Designing a minibinder against a MarR-type helix-turn-helix protein

A methionine, with its flexible, nonpolar side chain, sits midway along this largely helical site, between two groups of arginines. The target is an HTH marR-type domain-containing protein from Alphaproteobacteria, and the binder is an 84-residue miniprotein.

Target sequence: MDKAEHLQSIMNAGRRIHQVVDTIDMVVSVRFGVSRNDLRCLHLLEEGPATPGEVAVRTGLTSGSVTALIDRLEGAGFVERRRSCADRRSVEIVMNETRLLELRAIHGEIEQWIRDFYSDRPAAEVAATGQALGVFAELLGGFADQFARVKCCPGAGGAQ

Starting binder: SKEEEDSRIFDRLLSQYWDVDNEAADLDAFRGSYSEEERQELLDLAEEALDLLEQAKEVGSEYPEAIDLAQAYVQKKYDYWASQ

Predicted structure:
Amino acid sequence: MDKAEHLQSIMNAGRRIHQVVDTIDMVVSVRFGVSRNDLRCLHLLEEGPATPGEVAVRTGLTSGSVTALIDRLEGAGFVERRRSCADRRSVEIVMNETRLLELRAIHGEIEQWIRDFYSDRPAAEVAATGQALGVFAELLGGFADQFARVKCCPGAGGAQ
Amino acid sequence: SKEEEDSRIFDRLLSQYWDVDNEAADLDAFRGSYSEEERQELLDLAEEALDLLEQAKEVGSEYPEAIDLAQAYVQKKYDYWASQ
């Protein structure tokens, strides 16, 4: 009984965290004047350059839609096309340096918010919170990998 | 509970808003000029987005300032397309 209630509380917290992240992304997208798919692309590029093919995989969009998205972002000054260092014939999409700093500054504001909240909390409480969140993230990551394998290998299809 | 139900309704409304927002951005990506049909579709999408955001606010949103910001943004785009 009590354990079942604690499990439900964990699941509810996970859903609320997802909702909060979506809401933050909505505010960011509005302030940048970009769509959700545009912002998903910008978050990918925050980690480093990506080819249009990598963008297509990460966003789930067709190659034509990715081209339109990249053209839109380039025209608005968010990204640039450049030749890949690893393969000079391929093109990489790189986030504009000023826009990257703006996005990172938003992440810094979130970090400061968290630091302020925990500033007078015992170190043991902070460590326990970080450990629990880390375990939860790994748990969900494991499910995502399993779920992707099931979807990728339907018995009837076999082709791809 | 009513709070859990409202939260699920809010999530659904926000997801629908995201779909509408993506559709409008894709249509708007053909810069240069709009046919009258494209312009009207952009206006219709903006109206749908505003309605979805208003429904989200009425559910008792925990994020009223974020919704207000998104509504103002969509309204600004609507006004721009209507003036074309």

All structures and binding outcomes here are computed predictions, not measurements.

The binder's first helix runs past the target's Gln19 and Met26 to Arg36 and Asn37, while its third helix covers the target's Met26 and Val30. Each step edits the baseline, meaning the best design so far.

Step 1. We look at Trp18→Phe, in the binder's first helix, and the prediction is much stronger binding. Tryptophan packs against the target's Asp25, Met26 and Arg36; phenylalanine keeps the last two and trades Asp25 for Asp22. The smaller ring seems to fit more comfortably between the methionine and the arginine. Phe18 enters the baseline.

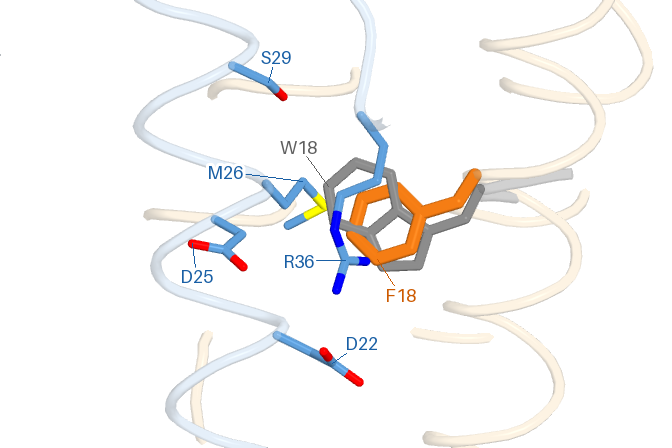
Trp18→Phe near the target's Asp22, Asp25, Met26 and Arg36, with the old side chain gray, the new one orange and target residues blue. Only one of the repeated predictions is pictured each time, with dashes for its possible hydrogen bonds; the discussion ignores those that don't recur across predictions.

Step 2. Introducing Phe18→Trp/Asn22→Asp lowers the predicted affinity. The larger ring shifts back to the target's Asp25 and reaches Ser29. Further along the first helix, binder Asp22 keeps asparagine's hydrogen bonds to the target's Ser35 and the backbone of Arg36 and Asn37, but stops packing on Asn37. Given step 1, tryptophan is the likelier culprit. The baseline stays.

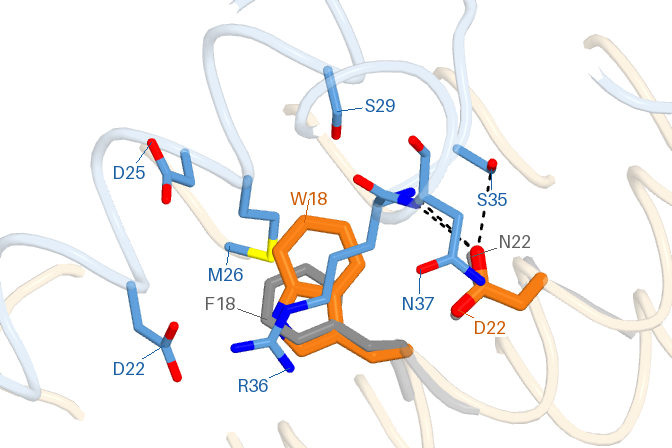
Phe18→Trp/Asn22→Asp, with the target's Met26, Ser29, Ser35, Arg36 and Asn37.

Step 3. Phe18→Tyr/Leu69→Ala probably impairs binding severely. The modelled pose changes, and neither new residue holds a steady contact: the ring leaves the target's Asp22, Met26 and Arg36, and third-helix position 69 leaves the target's Val30. The added hydroxyl may fit poorly, or alanine may be too short; the pair cannot tell us which.

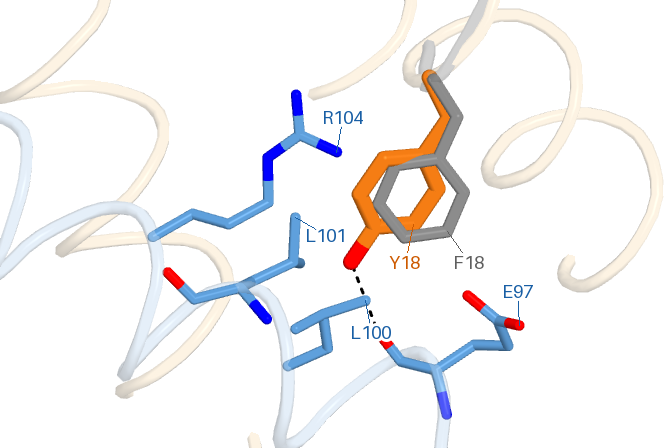
Phe18→Tyr, with the old binder laid onto the new pose, near the target's Glu97, Leu100, Leu101 and Arg104.

Step 4. For Asn22→Val/Ala70→Phe, the prediction is much weaker binding. The model cannot place this binder reliably, so only the old contacts guide us. Valine's side chain cannot make asparagine's hydrogen bonds to the target's Ser35–Asn37 stretch, and phenylalanine may be too bulky where third-helix Ala70 lies against the target's Met26.

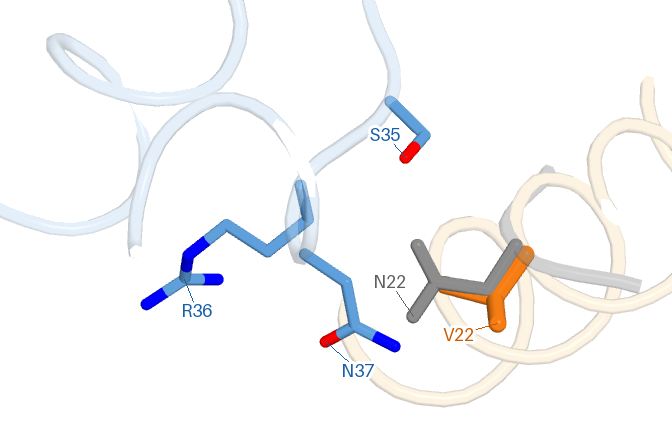
Asn22→Val laid onto the earlier design's pose, with the target's Ser35, Arg36 and Asn37.

Step 5. Introducing Phe18→Ala/Tyr73→Arg sharply lowers the predicted affinity. Again the binder's placement is uncertain. Two packing rings go at once, one from the target's Met26 and Arg36, the other, on the third helix, from the target's Val30 and Gly33. Neither a methyl group nor a charged chain is likely to replace such a surface.

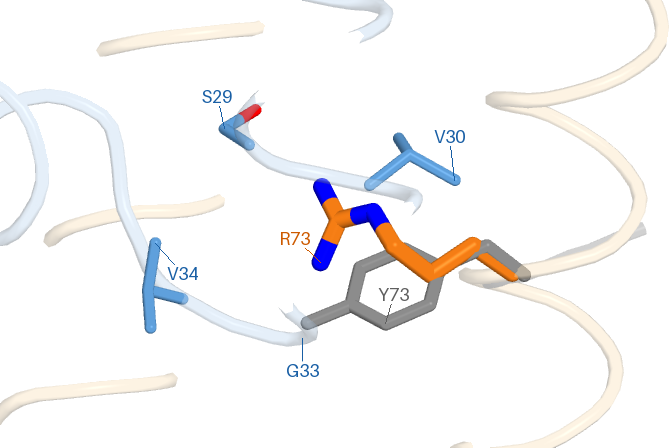
Tyr73→Arg laid onto the earlier design's pose, with the target's Ser29, Val30, Gly33 and Val34.

Step 6. Arg8→Lys/Ala66→Ile probably weakens binding a great deal. Binder Arg8 sits close to the like-charged target Arg15, whereas lysine makes no lasting contact. Third-helix Ala66 only grazes the target's Thr23, Met26 and Val27, and isoleucine packs on all three. Yet binder Asp11 and Tyr63 lose their hydrogen bonds to the target's Gln19, so the extra bulk may be wedging the partners apart.

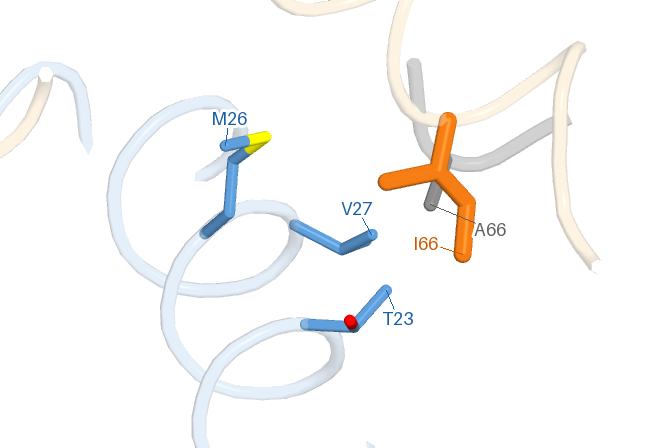
Ala66→Ile, with the target's Thr23, Met26 and Val27.

Step 7. With Ser7→Val/Asp11→Asn, both in the first helix, the prediction is stronger binding. Valine gives up serine's hydrogen bonds to the target's Gln19 and packs on Arg15 and Arg16, whose long side chains offer nonpolar surface. Asparagine still packs on Gln19, but moves its hydrogen bond to the backbone of Arg15; unlike aspartate, it can donate to a carbonyl. Binder Glu4 also gains contact with the target's Asn12. Both edits enter the baseline, with their separate effects unknown.

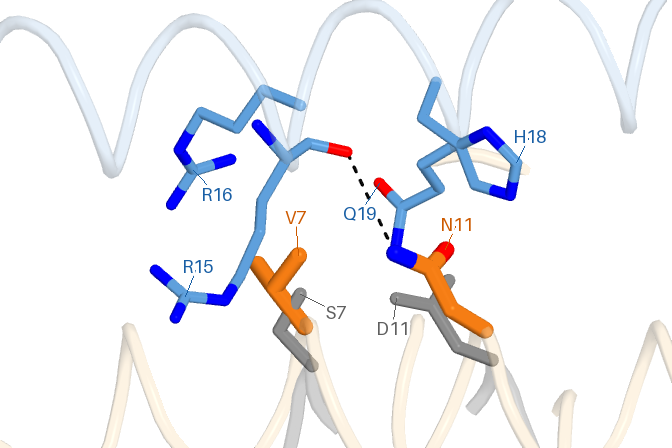
Ser7→Val/Asp11→Asn, with the target's Arg15, Arg16, His18 and Gln19.

Step 8. Introducing Val7→Ala/Phe10→Tyr greatly lowers the predicted affinity. Tyrosine keeps phenylalanine's packing on the target's Gln19 and adds a hydrogen bond to Thr23. Alanine, however, loses both target arginines and only brushes Gln19, while binder Asn11 loses its backbone partner. Shortening position 7 plausibly loosens this end of the helix.

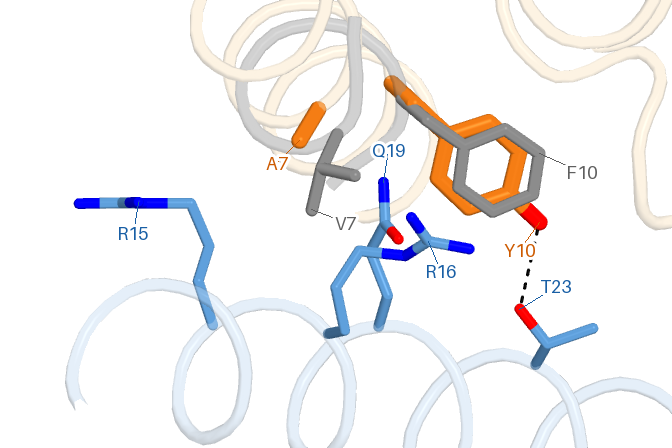
Val7→Ala/Phe10→Tyr, with the target's Arg15, Arg16, Gln19 and Thr23.

Step 9. Phe10→Leu/Phe18→Glu probably impairs binding. Leucine still packs on the target's Gln19. Glutamate forms salt bridges with the target's Arg36 and Arg40, but abandons the ring's contacts with Asp22 and Met26. Exposed charge pairs, which compete with water, may not repay that lost packing.

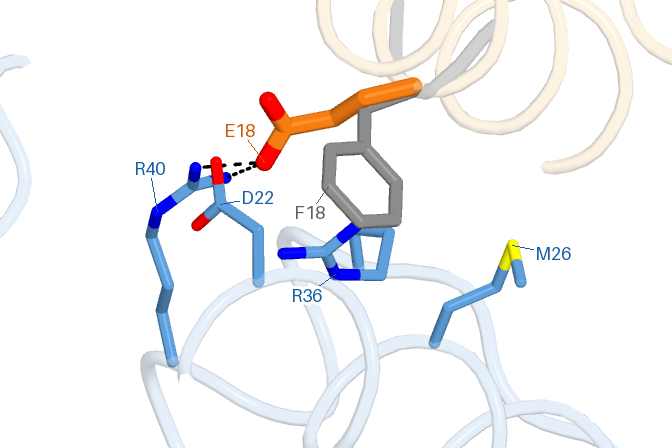
Phe18→Glu, with the target's Asp22, Met26, Arg36 and Arg40.

Step 10. For Asn11→Asp/Asn22→Tyr, the prediction is far weaker binding. No dependable arrangement of the complex emerges. Asp11 is compatible with the modelled interface before step 7, so suspicion falls more on tyrosine, which seems too large to reproduce asparagine's short-range hydrogen bonds to the target's Ser35–Asn37 stretch.

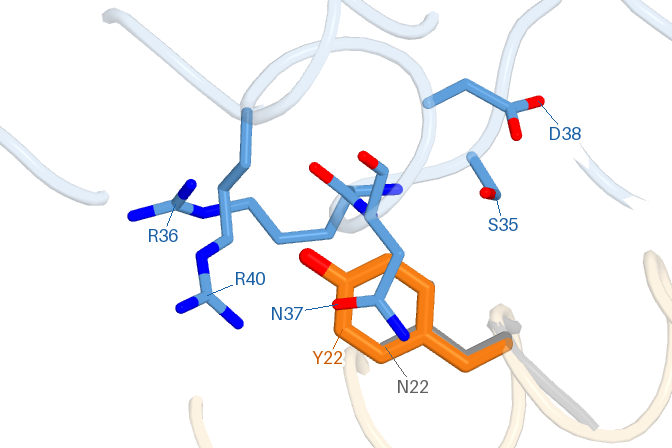
Asn22→Tyr laid onto the earlier design's pose, with the target's Ser35, Arg36, Asn37 and Arg40.

Step 11. Introducing Phe10→Met leaves the predicted affinity about where it is. Methionine packs on the target's Gln19 as the ring does, suggesting that aromaticity is optional here. Binder Tyr63 loses its hydrogen bond to Gln19 without evident cost. The baseline keeps Phe10.

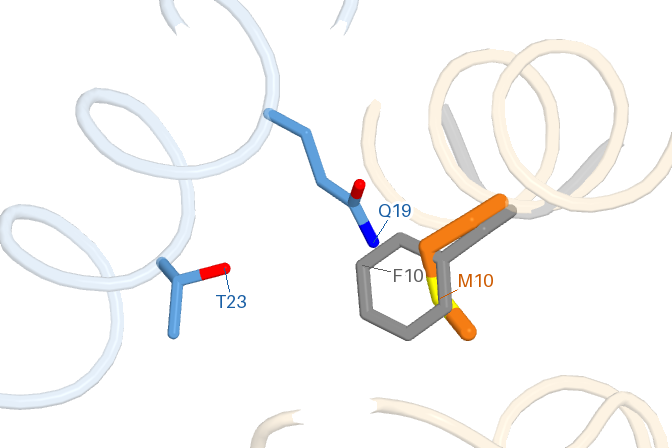
Phe10→Met, with the target's Gln19 and Thr23.

Step 12. Asn11→Lys/Phe18→Trp probably impairs binding badly. Lysine loses the hydrogen bond to the target's Arg15 backbone and scarcely reaches His18 and Gln19, while binder Val7 comes off both arginines. Tryptophan again shifts toward the target's Asp25 and Ser29. A positive charge near arginines may compound the ring's poorer fit.

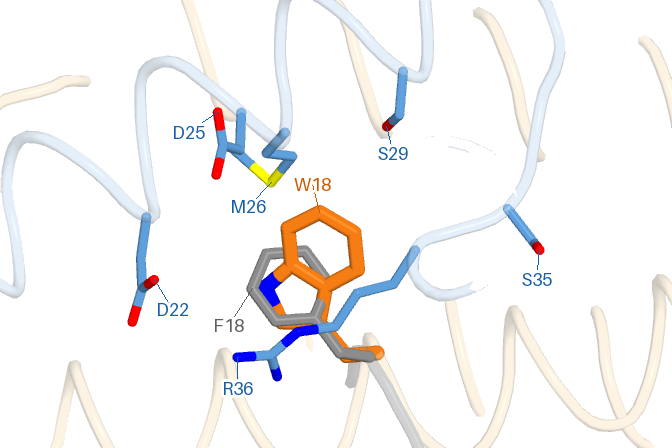
Phe18→Trp, with the target's Asp22, Asp25, Met26, Ser29 and Arg36.

Step 13. With Asn11→Gln/Leu14→Phe, the prediction is weaker binding. Glutamine, one carbon longer, packs on the target's Gln19 but misses the Arg15 backbone. One helical turn along, phenylalanine adds the target's Thr23 to leucine's contacts with Asp22 and Met26. Binder residues 4, 7 and 8 each lose a contact, so either larger side chain may be displacing the start of the helix.

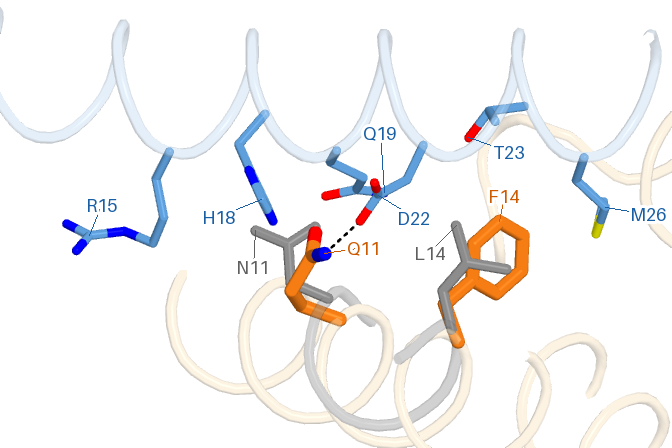
Asn11→Gln/Leu14→Phe, with the target's Arg15, Gln19, Asp22, Thr23 and Met26.

Step 14. Introducing Asn22→Asp/Tyr63→Phe raises the predicted affinity. Aspartate keeps all of asparagine's contacts with the target's Ser35–Asn37 stretch, and its negative charge should suit backbone NH groups and the nearby Arg36. In the loop before the third helix, Phe63 retains packing on the target's Gln19 and Thr23 but gives up Val20 and the hydrogen bond to Gln19. Binder Val7 now reaches Gln19 too. The contacts do not reveal which edit helps, and both enter the baseline.

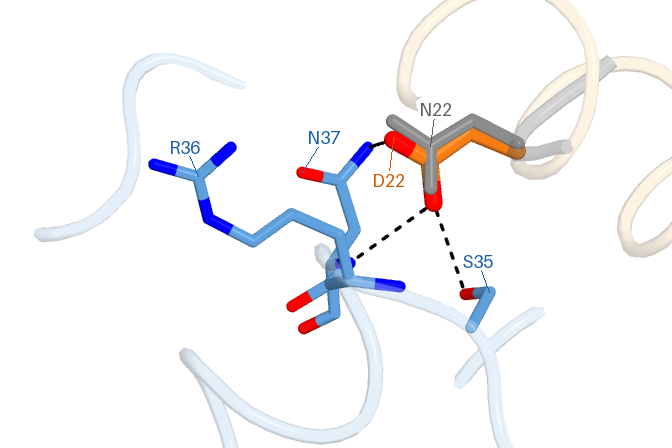
Asn22→Asp, with the target's Ser35, Arg36 and Asn37.

Step 15. Phe10→Tyr probably makes little difference to binding. The ring stays on the target's Gln19 and the hydroxyl bonds to Thr23, while binder Ile67 loses contact with the target's Met26. Although the baseline has since changed, this points to Val7→Ala as the costly edit in step 8. Phe10 stays.

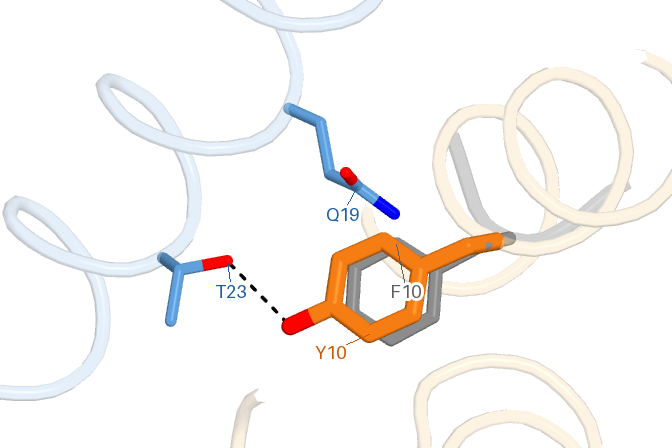
Phe10→Tyr, with the target's Gln19 and Thr23.

Step 16. For Glu41→Ala/Glu65→Tyr, the prediction is essentially unchanged binding. These positions, in the binder's second and third helices, have no sustained target contact before or after, which presumably explains the indifference. Neither edit is kept.

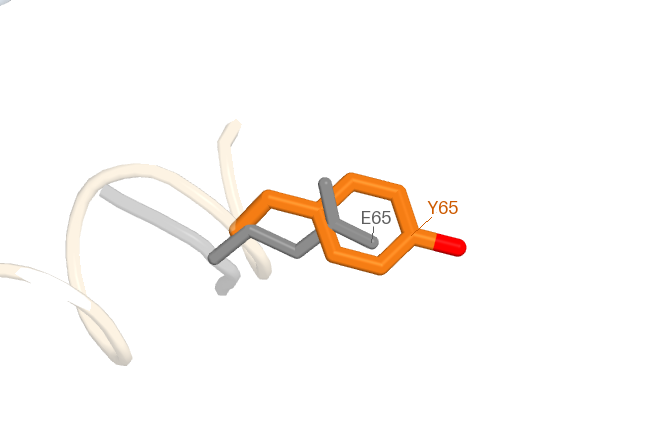
Glu65→Tyr, with no target residue close enough to draw.

Step 17. Introducing Phe10→Tyr/Tyr34→Trp keeps the predicted affinity roughly level. Tyr10 again adds a hydrogen bond to the target's Thr23 alongside its packing on Gln19. Binder position 34, in a loop, makes no regular target contact with either ring. The baseline stays.

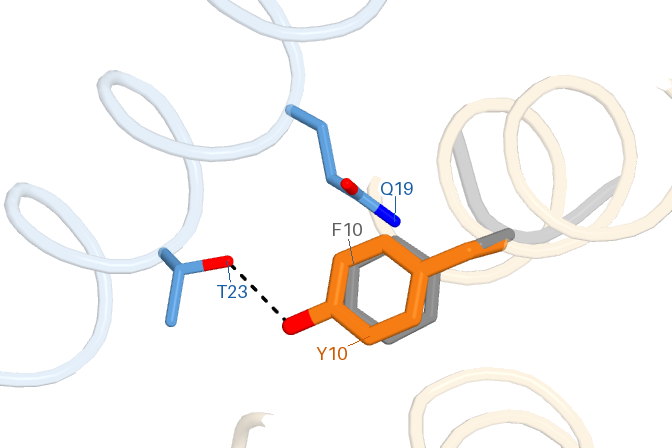
Phe10→Tyr, with the target's Gln19 and Thr23.

The best design is the one from step 14, carrying Ser7→Val/Asp11→Asn/Trp18→Phe/Asn22→Asp/Tyr63→Phe. Its interface is modelled with confidence, and it is predicted to bind far better than the start.

Final binder: SKEEEDVRIFNRLLSQYFDVDDEAADLDAFRGSYSEEERQELLDLAEEALDLLEQAKEVGSEFPEAIDLAQAYVQKKYDYWASQ

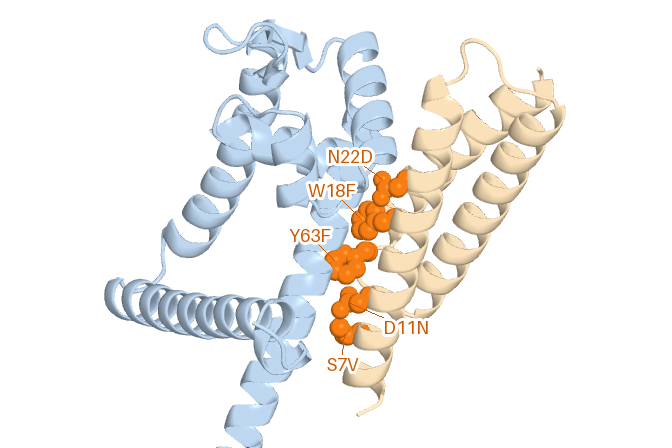
The final complex, with the target pale blue, the binder pale orange and side chains that differ from the start as orange spheres.

What does this target want? The predictions favor phenylalanine at binder position 18, against the target's Met26 and Arg36, the only gain traced to a single edit. They favor valine at 7 on the target's Arg15 and Arg16, a short hydrogen-bond donor at 11 for the Arg15 backbone, and a short acceptor at 22 for the Ser35–Asn37 stretch, with aspartate there and phenylalanine at 63 in the best design. Position 10 accepts phenylalanine, methionine or tyrosine. The favored designs all keep binder Leu14 and Ala70 on the target's Met26, and Leu69 and Tyr73 on its Val30. Binder salt bridges from Asp26 to the target's Arg72 and from Glu62 to its Arg16 persist, though untested.

The predictions disfavor tryptophan at binder position 18. More tentatively, since the edits come in pairs, they argue against other replacements there, shrinking position 7, lengthening 11, putting valine or tyrosine at 22, and adding bulk at 14, 66 or 70. An extra hydrogen bond or salt bridge offers no assured gain, and the favored designs are those that preserve close packing along the first helix.